# Side-chain changes in a minibinder against YecD

The starting design is a helical minibinder of 86 residues, and the prediction cannot say with confidence how it sits on its target, the bacterial isochorismatase family protein YecD. All structures and binding outcomes here come from computation, not from measurement.

Target sequence: MTELNASRTALVVIDLQDGILPFAGGPHSANDVVARAARLAEKFRANGSPVVMVRVGWSSDYAEALKQPVDTAPPGHALPENWWSYPAALGKQESDIEVTKRQWGAFYGTDLELQLRRRGIDTVVLCGISTNIGVESTARNAWEMGFSLILAEDACSAASAEQHNHSLKFIFPRIARIRSTDEIIAAL

Starting design: NPDDNEAQDLTLSKAELIERVRRLMARLRAAIEAKLANGGGDDDPAVQFAKWFLDQFAEFLKHADEMDPDSLRKMAKMLRITIRAV

Predicted structure:
Amino acid sequence: MTELNASRTALVVIDLQDGILPFAGGPHSANDVVARAARLAEKFRANGSPVVMVRVGWSSDYAEALKQPVDTAPPGHALPENWWSYPAALGKQESDIEVTKRQWGAFYGTDLELQLRRRGIDTVVLCGISTNIGVESTARNAWEMGFSLILAEDACSAASAEQHNHSLKFIFPRIARIRSTDEIIAAL
Amino acid sequence: NPDDNEAQDLTLSKAELIERVRRLMARLRAAIEAKLANGGGDDDPAVQFAKWFLDQFAEFLKHADEMDPDSLRKMAKMLRITIRAV
């Protein structure tokens, strides 16, 4: 993998929050995803690259939740007390950029693009949970918006290995460079 | 209740963790039924989340043998929190 330009590259970490971690069914465990994201974040901060921590959820009145009729609708009400908190192992820093999303894509209805563009970012390294939902939705948006995208595949997980691998086989190769955490760290 | 011993989760085998999660789900289901039987809970946000949560975790447990033990421990922790909220 060729060198990454730290001044134009940011890390975007999707939904590594206590309420989401139980939904990491595989192939990578929630603990492994968090540990690898933490290593990426430490390396990015050391090189002066921005780190964005994204979390998802709704207000107590659920006004932000999508309610259109679908075949499999979540009940979409109160979130448990630990929904929003970051796991300690993630090593989230006060200097990290925080983005709260209300839907799958981290760009949708948020200031994520503003935060990246104002810092001169043209390349996004992406990780988090779930590979085929919020991570993929964000990746598709980033690609269409003209960002170069690198997916840290071993720092992602989904409800199952099958769902994760489908995205890695059929979607991400068309819109991103797929790399390991170690390969990305070595390129900075 | 021995299933409330979160520290013990670290020492359980995967099979024991799966059964603990199933017992915690049964407890949550019972708590929801008790709340509804007392005339409350139908529009209670905690009850609505608990019902959805049970549905999601029931689907995940169809493949429990493929799940990482750390994921099962996180499920057990979330179930305990949800039971207390109902």

Each variant makes one change to the running best, initially the starting design, and is compared with it. Changed residues always belong to the binder.

## K74M

Problem: Suppose someone swaps in K74M. Is that a predicted upgrade for binding?

Solution: No, more of a wash. The change removes a positive charge from helix 4 while keeping a long side chain. Neither version has a reliable placement, so there are no contacts to compare. K74 stays.

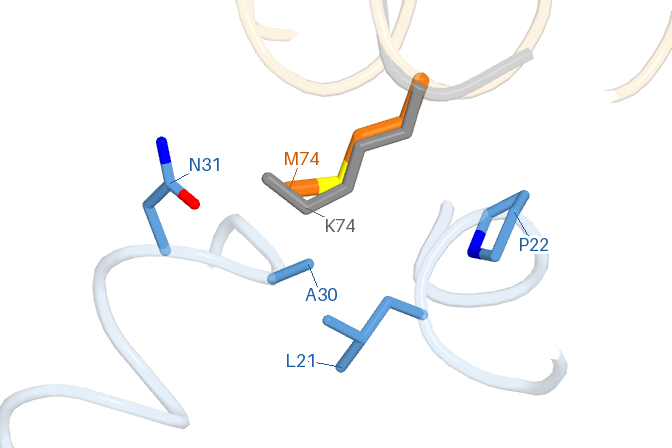
K74M with target L21, P22, A30 and N31; in close-ups, the old side chain is gray, the new one orange and the target's residues blue. Dashes in these pictures mark polar contacts in a single prediction; the description keeps to bonds found in a majority of the models.

## A46I

Problem: Is the A46I variant predicted to strengthen or weaken binding?

Solution: Neither; predicted binding stays about the same. Isoleucine adds nonpolar bulk to helix 3, but the binder's position remains uncertain. A46 stays.

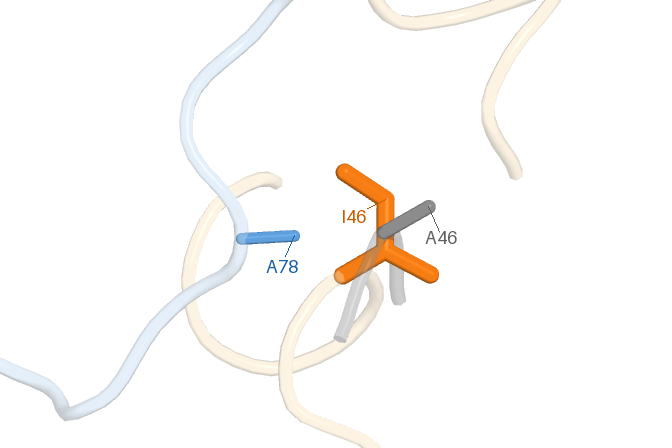
A46I with target A78.

## I81M

Problem: Is predicted binding preserved in the I81M variant?

Solution: No, it is reduced. A flexible side chain replaces a branched one in helix 4. With neither design convincingly docked, contacts cannot explain the loss. I81 is kept.

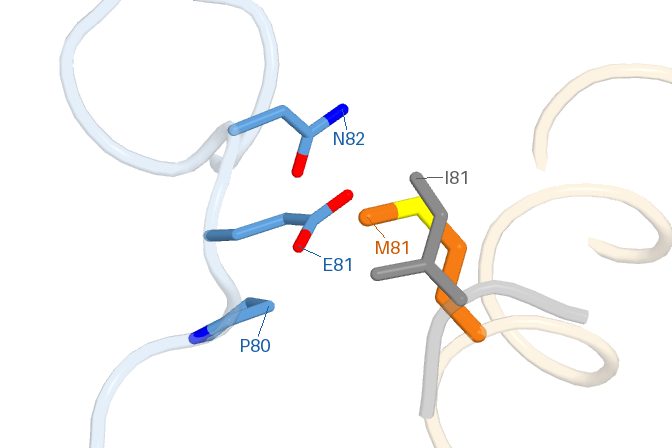
I81M with target P80, E81 and N82.

## S71T

Problem: Does S71T damage the modelled interface?

Solution: No, it likely benefits predicted binding. The binder now has a credible placement, with T71 in helix 4 grazing target P22, A24, S29 and A30. Threonine keeps serine's hydroxyl and adds a methyl group, which may help it settle against this surface. S71T is carried forward.

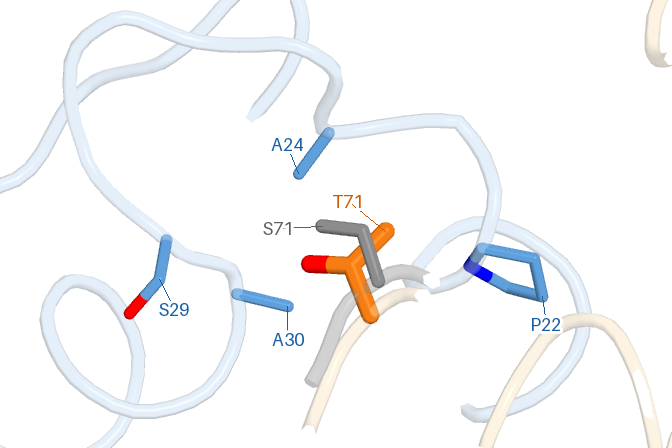
S71T with target P22, A24, S29 and A30.

## F57W

Problem: Is the F57W variant expected to bind less well than the running best?

Solution: Yes, less well. Either ring reaches from helix 3 to target P22 and F23, but with tryptophan, binder M78 loses contact with target N82. The larger ring may disturb the neighboring helix. F57 stays.

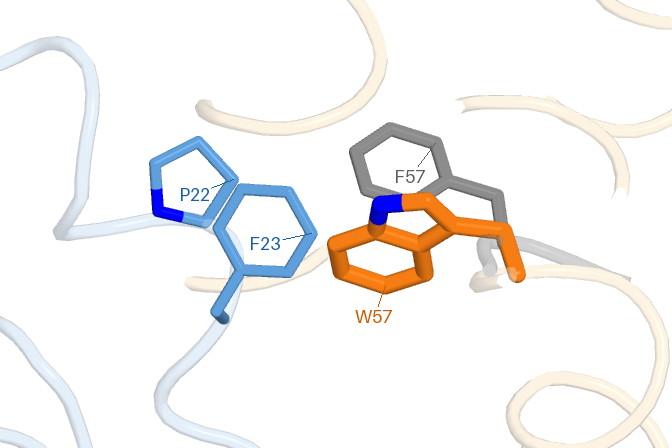
F57W with target P22 and F23.

## F60M

Problem: Suppose F60M is swapped in. Is that an upgrade for computed binding?

Solution: Yes, a large upgrade. Both side chains on helix 3 rest against target F23 and A159, so the contact partners alone do not explain it. Flexible methionine may fit this space more comfortably than a rigid ring. F60M joins the running best.

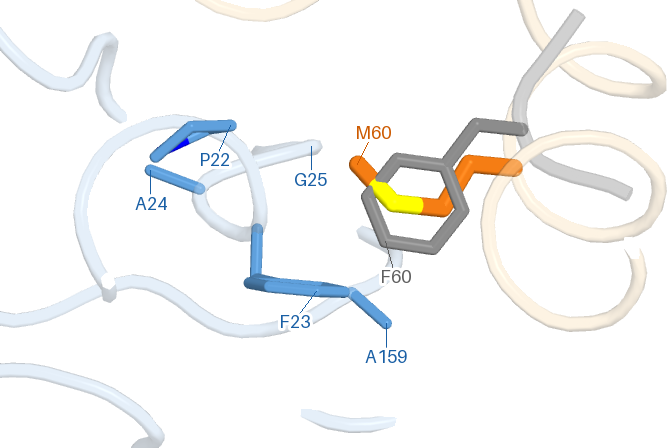
F60M with target P22, F23, A24, G25 and A159.

## I81S

Problem: Is the I81S variant predicted to strengthen or weaken binding?

Solution: It is predicted to weaken it. I81 lies against target N82, whereas serine only brushes target P80. A new contact between binder M78 and target F23 does not compensate. Since methionine also fares worse here, isoleucine's branched, nonpolar shape may matter. I81 stays.

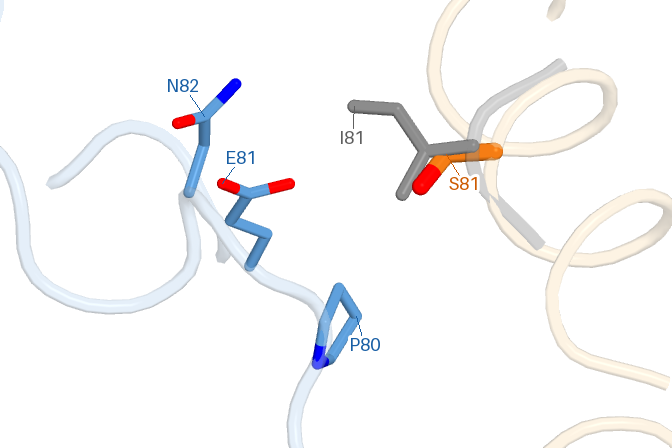
I81S with target P80, E81 and N82.

## Q48Y

Problem: Does the Q48Y variant preserve modelled binding?

Solution: No, it is reduced. Q48 in helix 3 touches target P75, and tyrosine extends that contact to A73 and G76. The wider footprint does not explain the decline, but it shows that more contact need not mean a better design. Q48 is retained.

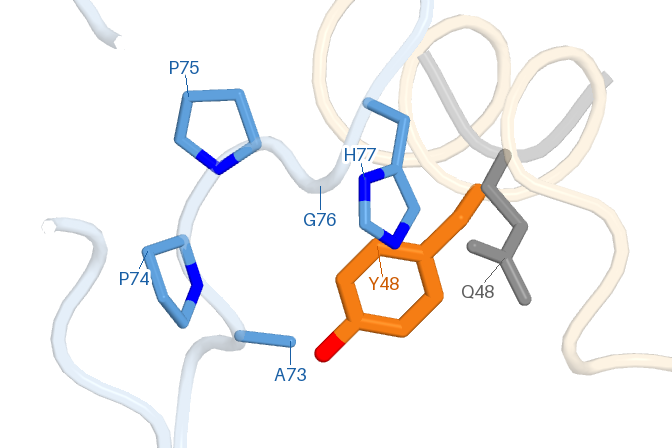
Q48Y with target A73, P74, P75, G76 and H77.

## M67I

Problem: Would M67I damage the predicted interface?

Solution: No, binding is expected to benefit. M67, in a binder loop, only skims target G25. Isoleucine sits against it, and binder T71 gains packing with target A24. Glycine leaves its backbone accessible, which may suit a compact, branched neighbor. M67I is carried forward.

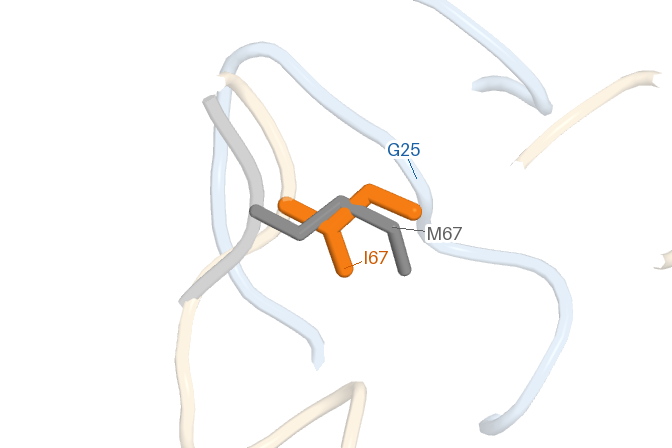
M67I with target G25.

## I67K

Problem: Is the I67K variant predicted to bind less well than the running best?

Solution: Yes, far less well. Lysine still meets target G25, but binder M60 loses target A159, and binder T71 loses both its packing against target A24 and its hydrogen bond to the backbone of target A30. A long, charged side chain may unsettle this whole corner. I67 stays.

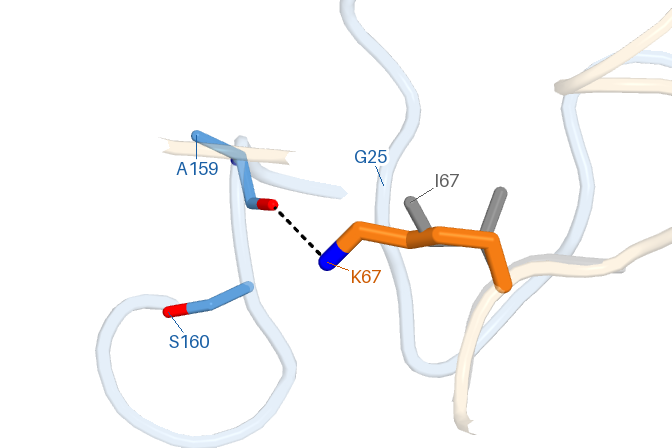
I67K with target G25, A159 and S160.

## D70E

Problem: Suppose someone substitutes D70E. Would predicted binding get an upgrade?

Solution: No, a downgrade. Both acidic residues touch and hydrogen-bond to target N31 from helix 4, but with glutamate, binder T71 loses its packing against target A24. The extra methylene may force a shift to preserve the hydrogen bond. D70 is kept.

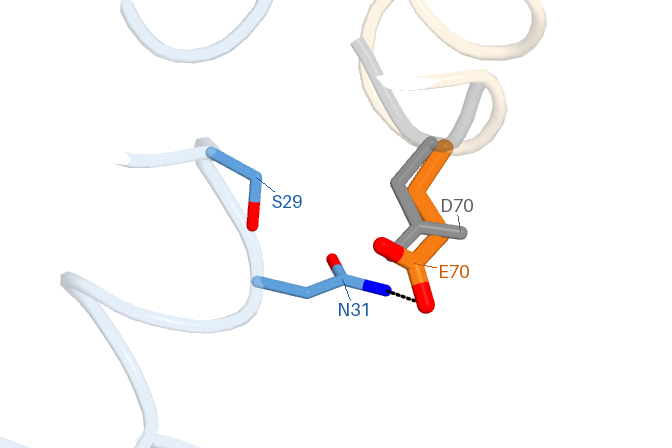
D70E with target S29 and N31.

## Q56E

Problem: Is Q56E expected to strengthen or weaken binding?

Solution: Neither; computed binding stays about the same. Glutamate, similar in shape to glutamine, keeps the helix 3 contact with target F23. Neither the new charge nor the lost contact between binder W52 and target P74 carries an evident cost. Q56 stays.

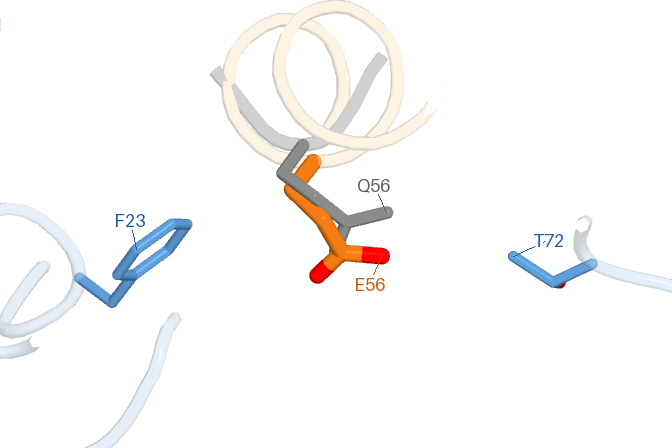
Q56E with target F23 and T72.

## P45F

Problem: Is computed binding preserved in the P45F variant?

Solution: No, it is greatly reduced. Proline and phenylalanine both lie against target H77 and A78, so the contacts leave the drop unexplained. A bulky ring may be hard to accommodate this early in helix 3. P45 remains.

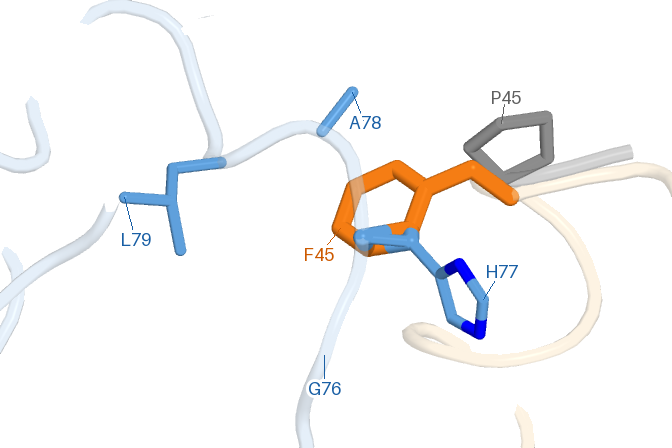
P45F with target G76, H77, A78 and L79.

## K74V

Problem: Does K74V harm the modelled interface?

Solution: No, predicted binding likely holds. Valine keeps lysine's contacts with target L21 and P22 but gives up A30 and the hydrogen bond to N31. Elsewhere, binder I81 gains target E81, while binder M60 loses target A159. Together with K74M, this suggests that lysine's charge is dispensable. With no gain, K74 stays.

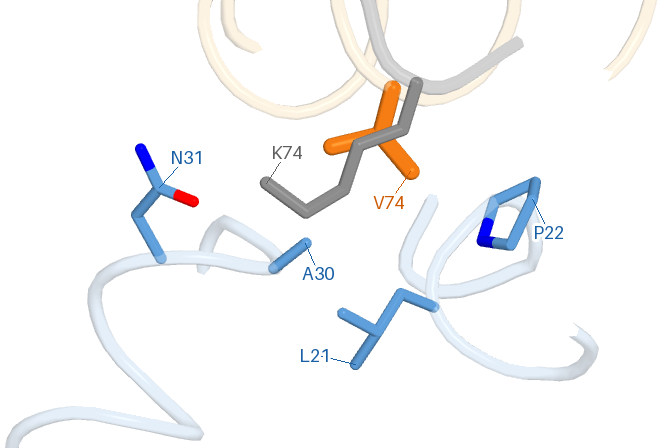
K74V with target L21, P22, A30 and N31.

## P45D

Problem: Does the P45D variant bind less well than the running best in the prediction?

Solution: No, about as well. Aspartate keeps the contacts with target H77 and A78 and adds a hydrogen bond to H77, without net benefit. Set beside P45F, this suggests that modest size matters more than proline itself. The running best keeps P45.

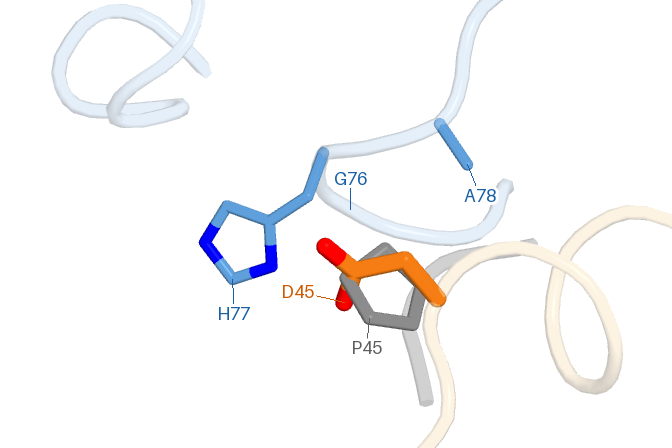
P45D with target G76, H77 and A78.

## F53L

Problem: Suppose F53L goes in. Is that a predicted upgrade for binding?

Solution: Yes, an upgrade. Leucine on helix 3 meets target F23 as phenylalanine does, and binder I81 gains contact with target E81. A smaller nonpolar side chain may let the helices seat more comfortably. F53L is carried forward.

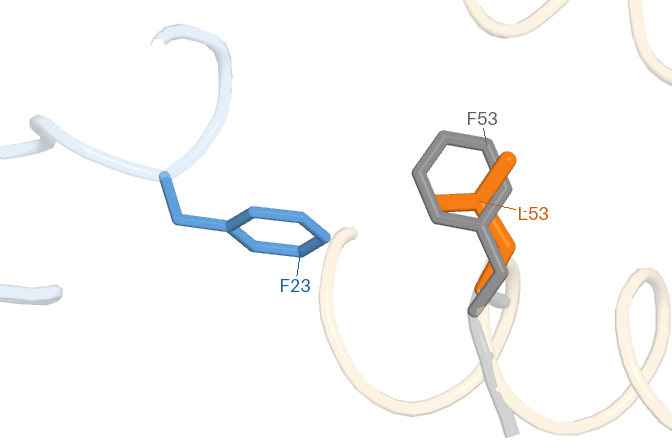
F53L with target F23.

## M78W

Problem: Is the M78W variant predicted to strengthen or weaken binding?

Solution: It is predicted to weaken it. M78 in helix 4 nestles against target G19, P22 and P80. Tryptophan keeps those, adds target D18, N82 and W83, and hydrogen-bonds to the D18 backbone. However, binder I81 loses target E81 and N82, suggesting that the large ring displaces a useful neighbor. M78 stays.

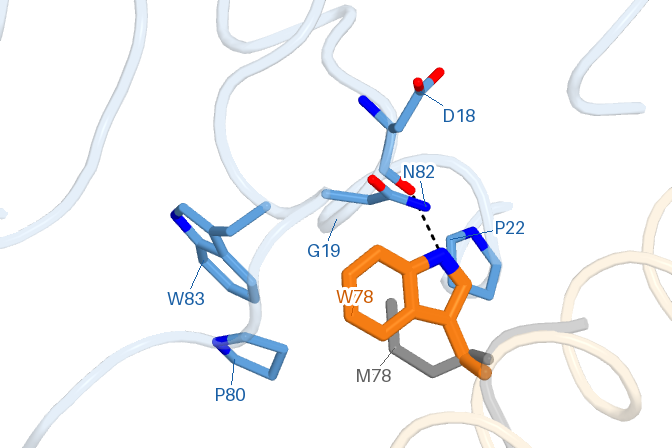
M78W with target D18, G19, P22, P80, N82 and W83.

## F49Y

Problem: Is modelled binding preserved in the F49Y variant?

Solution: Yes, essentially preserved. F49 in helix 3 rests on target P80 and W83, while tyrosine keeps P80 and exchanges W83 for target H77. The added hydroxyl seems to shift the contacts in an even trade. F49 is kept.

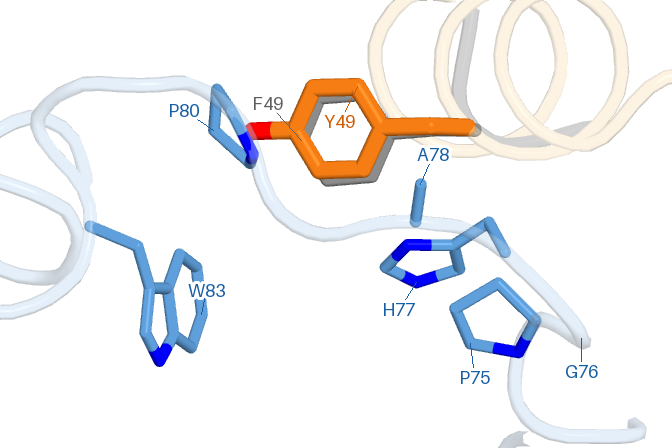
F49Y with target P75, G76, H77, A78, P80 and W83.

## F53L+F60M+M67I+S71T

The best design overall carries these four changes. It ranks far above the starting design, and its interface is predicted with confidence.

Final design: NPDDNEAQDLTLSKAELIERVRRLMARLRAAIEAKLANGGGDDDPAVQFAKWLLDQFAEMLKHADEIDPDTLRKMAKMLRITIRAV

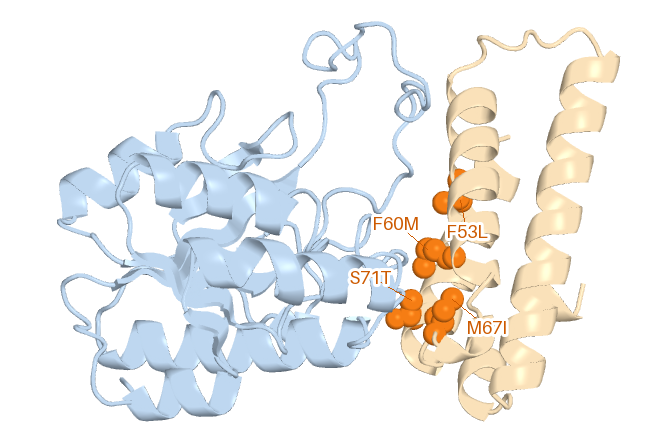
The whole final complex, with the target pale blue, the binder pale orange and the side chains of F53L+F60M+M67I+S71T as orange spheres.

## What this target wants from a binder

The predictions favor a largely nonpolar surface around the target's loop residues P22 and F23. Binder W52, L53, Q56, F57 and M60 surround target F23, while binder F57, T71, K74, M75 and M78 cover target P22. Leucine at binder position 53 and methionine at 60 both do better than phenylalanine, the latter by a wide margin.

Beside this patch, the predictions favor compact side chains: isoleucine at 67, aspartate at 70 to hydrogen-bond with target N31, and threonine at 71, which in the final model hydrogen-bonds to the backbone of target A24 and A30. Along the target loop from P75 to W83, they favor a small residue at binder position 45 and isoleucine at 81, and accept either phenylalanine or tyrosine at 49. Binder R84 adds a salt bridge to target E81, though no variant tests its value. Positions 56 and 74 tolerate the changes in charge tried there.

The predictions argue against added aromatic bulk at binder positions 45, 48, 57 and 78, lysine at 67, a longer acid at 70, and serine or methionine at 81. On this surface, a side chain that fits alongside its neighbors appears to be worth more than one that simply touches more of the target.